Tuning a nanobody against a CENP-V/GFA protein

A phenylalanine on one of the target's strands offered a flat, oily ring at the binding site, and a leucine and a phenylalanine from the starting nanobody rested against it. The target was a CENP-V/GFA domain-containing protein from Caulobacterales. Nothing was measured in a lab: all structures and changes in binding were computed.

Target sequence: MATHQGGCQCGQVRYTVEVELDNLITCNCSRCGKLGSILAFAPASAFTLQQGGEALTEYRFNTHKISHLFCQTCGIESFGRGVGPGGAEMAAINVRCLDDVDVFALKPHQFDGKSR

Starting nanobody: DVQLVESGGGLVQAGGSLRVSCAASGRTSSIKAMGWFRQAPGKEREFVAAIYTSYPESYYADSVKGRFTISRDSAKNTVYLQMNSLKPEDTAVYYCAADKYLFGLSSGDPKDVDYWGQGTQVTVSS

This is the structural model for those sequences.
């Protein structure tokens, strides 16, 4: 388990997250397919927003399972949030936005979100 | 691939206790969460509890909170559900579930779960 730092392009949104980068997905749903995000998931307790909460704009669509959060200045969605029954709070990490990641080395699994 | 095998179901009196277990085999290194759903006759499969493989958190449906405890033996890739203070309403087939991406079990939606066991019957008599 490694701790990663990440955020948006302009630097206003910054966070740390403890997450493994071994089970990554790309999703073909209407937003994720256009965004091109590569996702890993962690419980909210493993995620710490260090700054820029006030710079985030929230977007929800579909079943409201994931709150999409993007920087109002540079437009980058560096993470999202979700909550399920039983109170399981999650962070959806756009691993393209992590500081120590070689984006060209990522090997995401294709997830068929359209069929869901 | 991953296979899940439940055991430990049975008949128990109301107020009693029972422990069910689920052993995972195959490509278990891909599993990020394990947990339990249940399905009573004529009802939809519903979330019971989940535990993560790499994080300390456990989560419970409100209906079982305080009565059920999920635990994991990482060396054996086995999860346990300790069910105390059982009620007739807990009667159901209990299904082990596992997830590669965490979000399936965290969502509580059976459609988001990657792997299922065959189920074990728990019957609570009054």
């Amino acid at each position: 388990m490694a701790t990663h730092q990440g955020g948006c392009q302009c630097g206003q949104v910054r966070y740390t997250v403890e997450v493994e980068l071994d089970n990554l997905i790309t999703c073909n749903c209407s937003r994720c397919g256009k965004l091109g995000s590569i996702l890993a998931f962690a419980p909210a307790s493993a995620f710490t927003l260090q700054q820029g909460g006030e710079a985030l704009t929230e977007y929800r669509f579909n079943t409201h399972k994931i709150s999409h959060l993007f920087c109002q200045t540079c437009g980058i969605e560096s993470f999202g949030r979700g909550v399920g029954p039983g109170g399981a709070e999650m962070a959806a990490i756009n691993v393209r936005c992590l500081d120590d990641v070689d984006v060209f080395a990522l090997k995401p699994h294709q997830f068929d979100g359209k069929s869901r | 691939d991953v296979q899940l095998v439940e055991s430990g179901g049975g008949l128990v009196q109301a107020g009693g206790s029972l422990r069910v277990s689920c052993a995972a085999s195959g490509r278990t290194s891909s599993i990020k969460a394990m947990g339990w759903f249940r399905q009573a006759p004529g009802k939809e499969r519903e979330f019971v509890a989940a535990i993560y493989t790499s994080y300390p958190e456990s989560y419970y449906a409100d209906s079982v909170k305080g009565r059920f405890t999920i635990s994991r033996d990482s060396a054996k890739n086995t999860v346990y559900l300790q069910m105390n203070s059982l009620k007739p309403e807990d009667t159901a087939v209990y299904y082990c579930a596992a997830d590669k991406y965490l979000f399936g079990l965290s969502s509580g939606d059976p459609k988001d779960v990657d792997y299922w066991g065959q189920g074990t019957q728990v019957t609570v008599s009054s």

Residues are numbered sequentially along each chain, not by an antibody scheme. That ring was the target's Phe41, and its partners were Leu102 and Phe103 in the nanobody's third binding loop, CDR3. The second loop, CDR2, lay around the target's Pro43, while CDR1 met the target's Asp22 and Asn23. A script chose the swaps, making each step on the best design so far.

1. Modeling suggested that, with glutamine in place of Tyr59 and tyrosine in place of Asp109, the binder lost affinity for the target. In CDR2, Tyr59 had rested on the target's Gly87 and Ala88, whereas glutamine kept only Ala88. In CDR3, Asp109 had formed a salt bridge with the target's Lys65, while the neutral tyrosine merely grazed that lysine and Thr63. Either loss could have mattered, and both swaps were dropped.

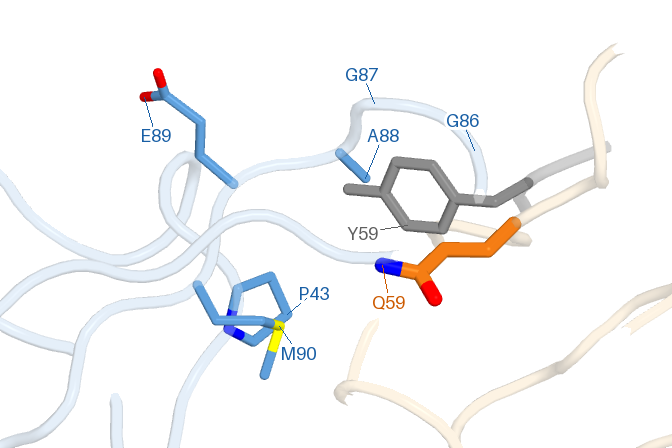
Glutamine in place of Tyr59, with the old side chain gray, the new one orange and target residues, including Gly87 and Ala88, blue. In every panel, a dashed line is a polar contact in that particular model; some don't hold up in repeat predictions, and the text doesn't count them.

2. Valine in place of Tyr55 left the binder's predicted hold on the target far looser. This CDR2 tyrosine had nestled among the target's Met1, Ala42, Pro43 and Ala46 and hydrogen-bonded to the backbone of Glu18. The variant could not be placed reliably, so its contacts were unknown, but a short side chain with no hydroxyl probably could neither fill that space nor make that bond. Tyrosine stayed.

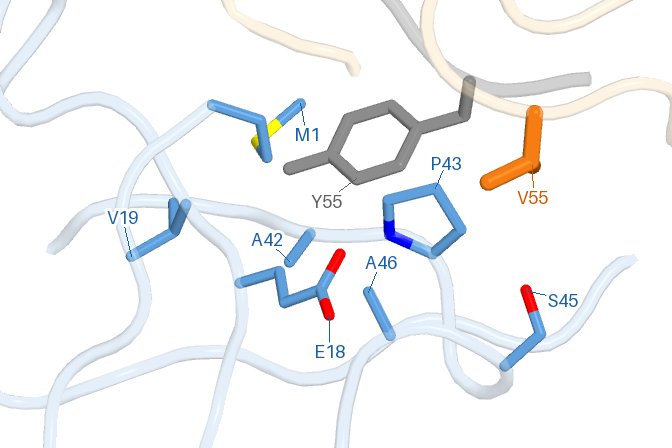
Valine in place of Tyr55, with the target's Met1, Glu18, Ala42, Pro43 and Ala46.

3. The variant with glycine in place of Ser106 was predicted to be about as able to bind as the best design so far. The CDR3 serine had leaned on the target's Met90, and glycine made no lasting contact, which suggested that this small touch contributed little. The swap was not kept.

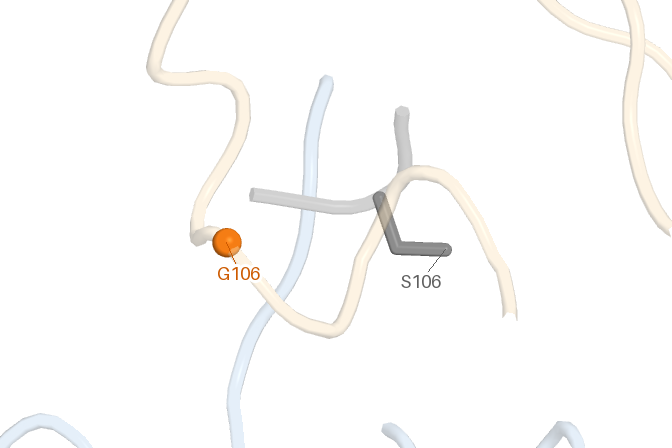
Glycine in place of Ser106, with the old binder laid onto the new pose and no target residue close enough to draw.

4. What glycine in place of Ser107 did to computed binding was leave it roughly as it was. The CDR3 serine had only brushed the target's Gly84 and Pro85. Glycine, perhaps through its greater flexibility, made a backbone-to-backbone hydrogen bond with the target's Val83, and the binder's Tyr59 picked up the target's Pro85. The added contacts brought no clear benefit, and serine remained.

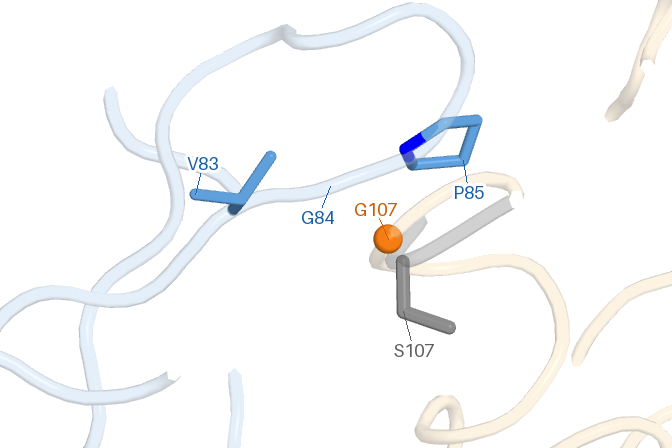
Glycine in place of Ser107, beside the target's Val83, Gly84 and Pro85.

5. Phenylalanine in place of Tyr55, together with tryptophan in place of Phe103, weakened predicted binding. At position 55, the ring still met the target's Met1, Pro43 and Ala46 but lost Ala42 and the hydrogen bond to Glu18. At 103, the bulkier tryptophan kept the target's Phe41 but traded Phe111 for Lys65 and Ile66. This step alone could not divide the cost between the swaps, and neither was carried forward.

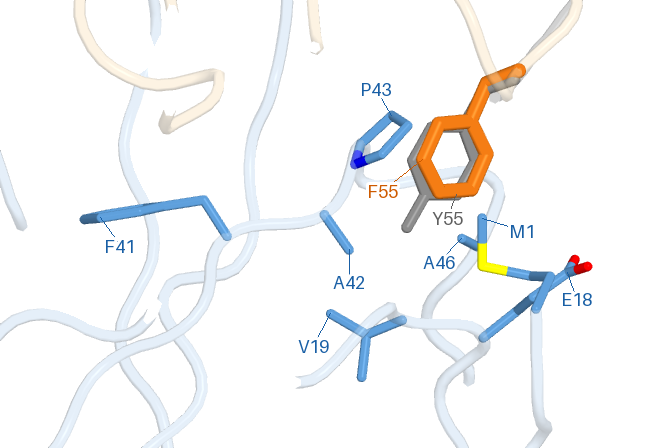
Phenylalanine in place of Tyr55, with the target's Met1, Glu18, Ala42, Pro43 and Ala46.

6. With glutamate in place of Tyr59, binding was expected to decrease relative to the best design so far. Like glutamine earlier, glutamate touched the target's Ala88 but not Gly87. Elsewhere, the binder's Tyr101 gained contact with the target's His109. A broad ring plausibly covered the target's glycine and alanine better than a flexible polar chain could, and Tyr59 was retained.

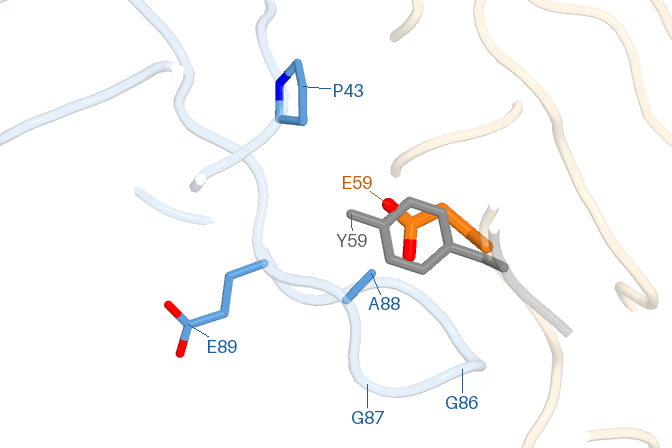
Glutamate in place of Tyr59, near the target's Gly87, Ala88 and Glu89.

7. Modeling suggested that, with methionine in place of Leu102, the binder retained about the same affinity. Leucine had sat against the target's Phe41, and the longer methionine reached Ala42 as well. Both side chains are hydrophobic, and either seemed adequate beside that ring. The design kept its leucine.

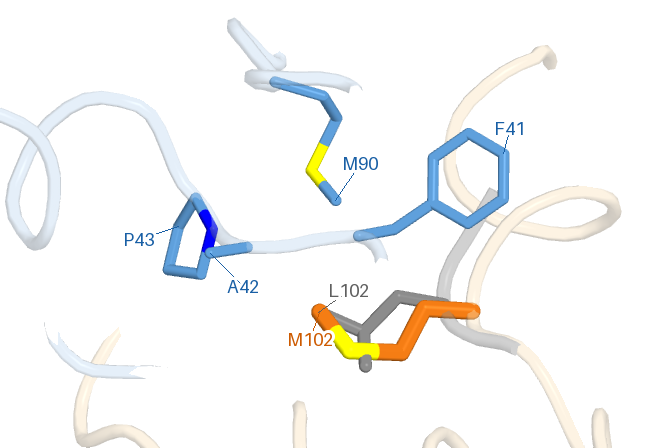
Methionine in place of Leu102, with the target's Phe41, Ala42, Pro43 and Met90.

8. Phenylalanine in place of Tyr55 and arginine in place of Tyr101 left the modeled hold far looser. Tyr55 had occupied its niche by the target's Pro43, and Tyr101 in CDR3 had lain against the target's Asn23 and Ile25. No trustworthy pose emerged for the variant. Removing a hydrogen-bonding hydroxyl while bringing a charge toward an oily isoleucine may have been too much, though arginine was never tested alone. Both swaps were discarded.

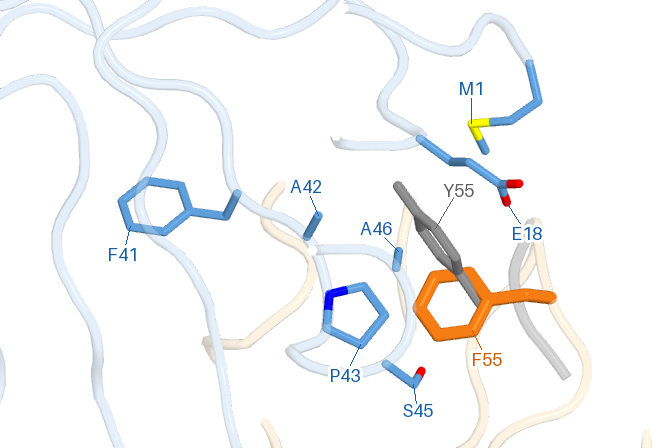
Phenylalanine in place of Tyr55, with the variant laid onto the earlier design's pose near the target's Met1, Glu18 and Pro43.

9. The variant with glutamate in place of Lys111 was predicted to bind about as well as the best design so far. This CDR3 lysine had made a backbone hydrogen bond to the target's Arg116, which glutamate scarcely reached despite its complementary charge. The binder's own Lys65, in the framework, gained contact with the target's Gly86, as did its Tyr101 with the target's His109. Charge at 111 seemed to matter little, and lysine stayed.

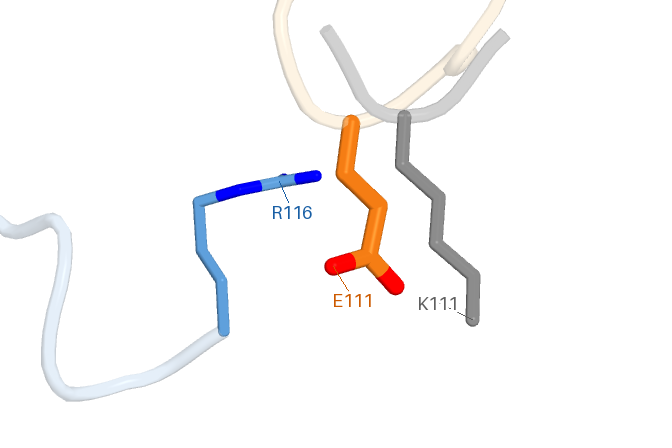
Glutamate in place of Lys111, beside the target's Arg116.

10. What aspartate in place of Ser106 did to predicted binding was weaken it. Aspartate left the target's Met90 and only skimmed Gly84 and Pro85, while the binder's Phe103 gained the target's Ile25. Glycine had lost Met90 without penalty, so the likelier problem was a negative charge beside a largely nonpolar surface, with no partner to offset it. The swap was dropped.

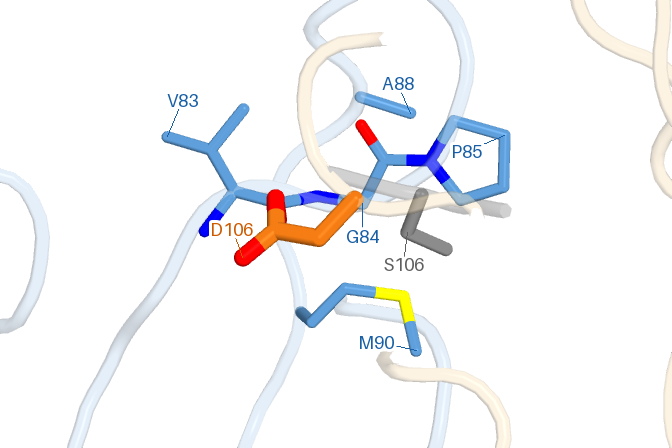
Aspartate in place of Ser106, with the target's Gly84, Pro85 and Met90.

11. Lysine in place of Ser54 improved predicted binding. The CDR2 serine had hardly reached the target's Met1, whereas lysine lay against it and formed a salt bridge with the target's Glu20. Its long hydrocarbon stem and positive tip appeared to suit this pairing of an oily residue and an acid. The binder's Lys65 also settled against the target's Gly86, hydrogen-bonding to its backbone, and the binder's Tyr101 met the target's His109. This became the best design so far.

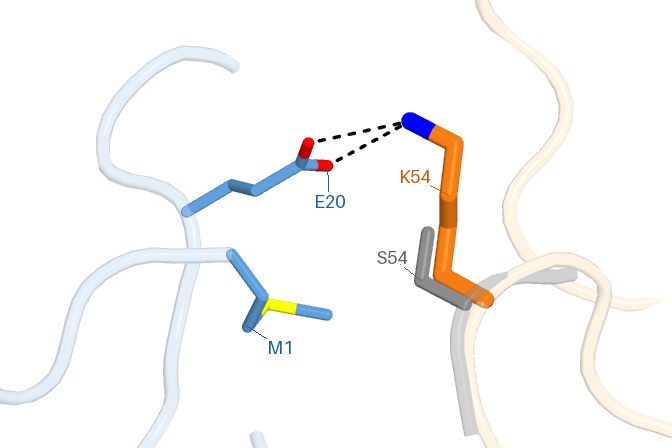
Lysine in place of Ser54, with the target's Met1 and Glu20.

12. With phenylalanine in place of Tyr55 as the only swap, binding was expected to decrease relative to the Lys54 design. The ring again kept the target's Met1, Pro43 and Ala46 while losing Ala42 and the bond to the Glu18 backbone. Phenylalanine is tyrosine without its hydroxyl, so this comparison pointed to that group, probably through its hydrogen bond, as useful in itself. Tyr55 stayed.

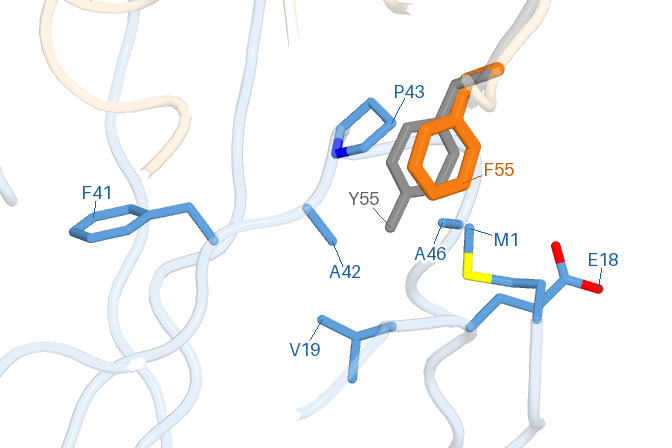
Phenylalanine in place of Tyr55, among the target's Met1, Glu18, Ala42, Pro43 and Ala46.

13. Modeling suggested that, with histidine in place of Lys54, the binder lost affinity. Histidine still touched the target's Met1 and Glu20, and the binder's Phe103 gained the target's Met90, but the salt bridge was gone. Histidine is mostly uncharged at neutral pH, so its result, like serine's, suggested that positive charge mattered here. Lys54 was kept.

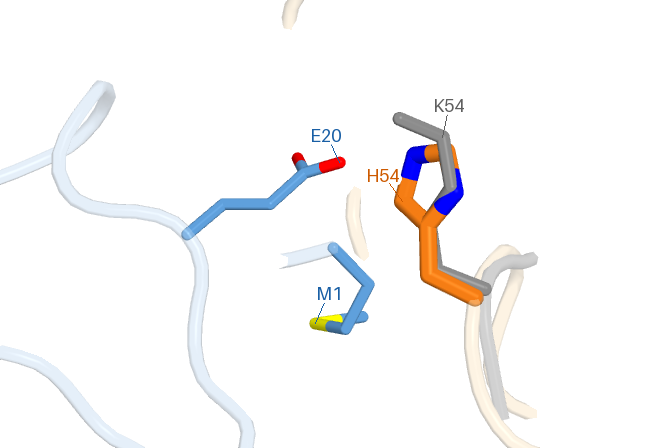
Histidine in place of Lys54, with the target's Met1 and Glu20.

14. Tryptophan in place of Tyr52 left the predicted hold tighter. In the best design so far, this CDR2 tyrosine had touched the target's Pro43 and Met90. The larger ring kept both and extended to Phe41 and Ala42, probably covering the hydrophobic patch more fully. The binder's Tyr59 also gained the target's Pro85 and Met90, although its Leu102 lost contact with Phe41. Trp52 was carried forward alongside Lys54.

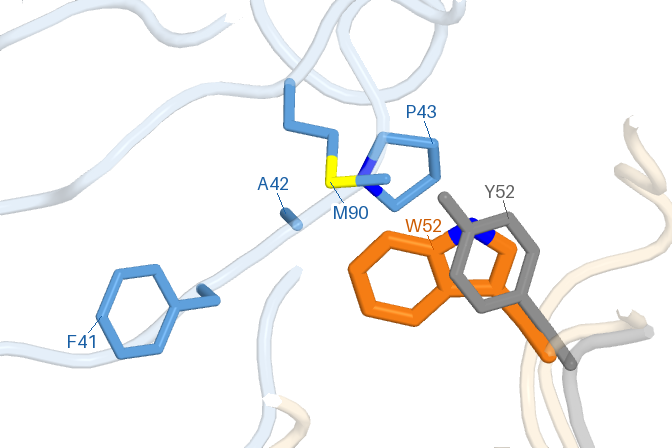
Tryptophan in place of Tyr52, with the target's Phe41, Ala42, Pro43 and Met90.

15. Isoleucine in place of Phe103, together with arginine in place of Lys111, improved computed binding. The smaller isoleucine kept the target's Ile25 and Phe111 but gave up Phe41, which the binder's Leu102 regained, perhaps because crowding had eased. The binder's Lys111 had by then no stable target contact, and arginine sat near the target's Arg116, a pairing of like charges that did not explain the gain. Neither swap could be credited alone, and both were kept.

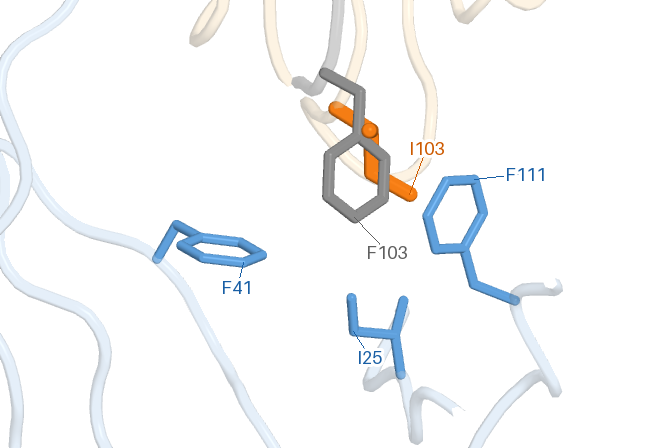
Isoleucine in place of Phe103, with the target's Ile25, Phe41 and Phe111.

The best design overall carried Trp52, Lys54, Ile103 and Arg111. It was predicted to bind far better than the starting nanobody, and its interface was modeled with confidence.

Final nanobody: DVQLVESGGGLVQAGGSLRVSCAASGRTSSIKAMGWFRQAPGKEREFVAAIWTKYPESYYADSVKGRFTISRDSAKNTVYLQMNSLKPEDTAVYYCAADKYLIGLSSGDPRDVDYWGQGTQVTVSS

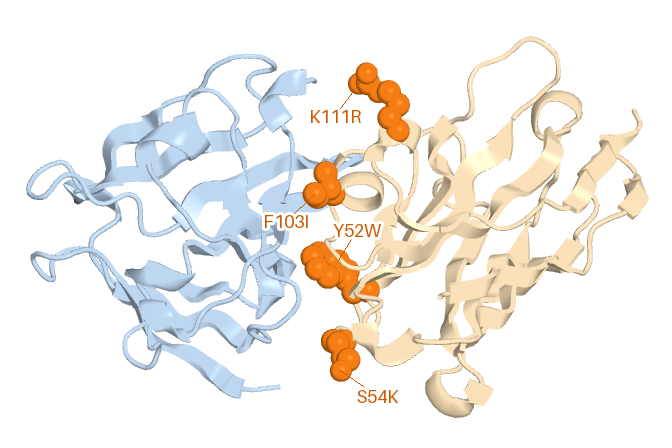
The whole final complex, with the target pale blue, the binder pale orange and the side chains that differ from the start as orange spheres.

The predictions made their clearest demands of CDR2. They favored tryptophan at binder position 52, spanning the target's Phe41, Ala42, Pro43 and Met90, and a long, positive side chain at 54, within reach of the target's Glu20. At 55 they favored tyrosine, with a ring for the niche by the target's Pro43 and a hydroxyl for the Glu18 backbone. Tyrosine was also preferred at 59, against the target's Pro85, Ala88 and Met90.

In CDR3, the favored design set Tyr101, Leu102 and Ile103 against the target's hydrophobic Ile25, Phe41 and Phe111, and kept the untested salt bridge from its Asp112 to the target's Arg116. The binder tolerated methionine at 102, glycine at 106 or 107, and either charge at 111. The predictions argued against shrinking Tyr55 or removing its hydroxyl, giving up the charge at 54, and putting an acidic side chain at 59 or 106.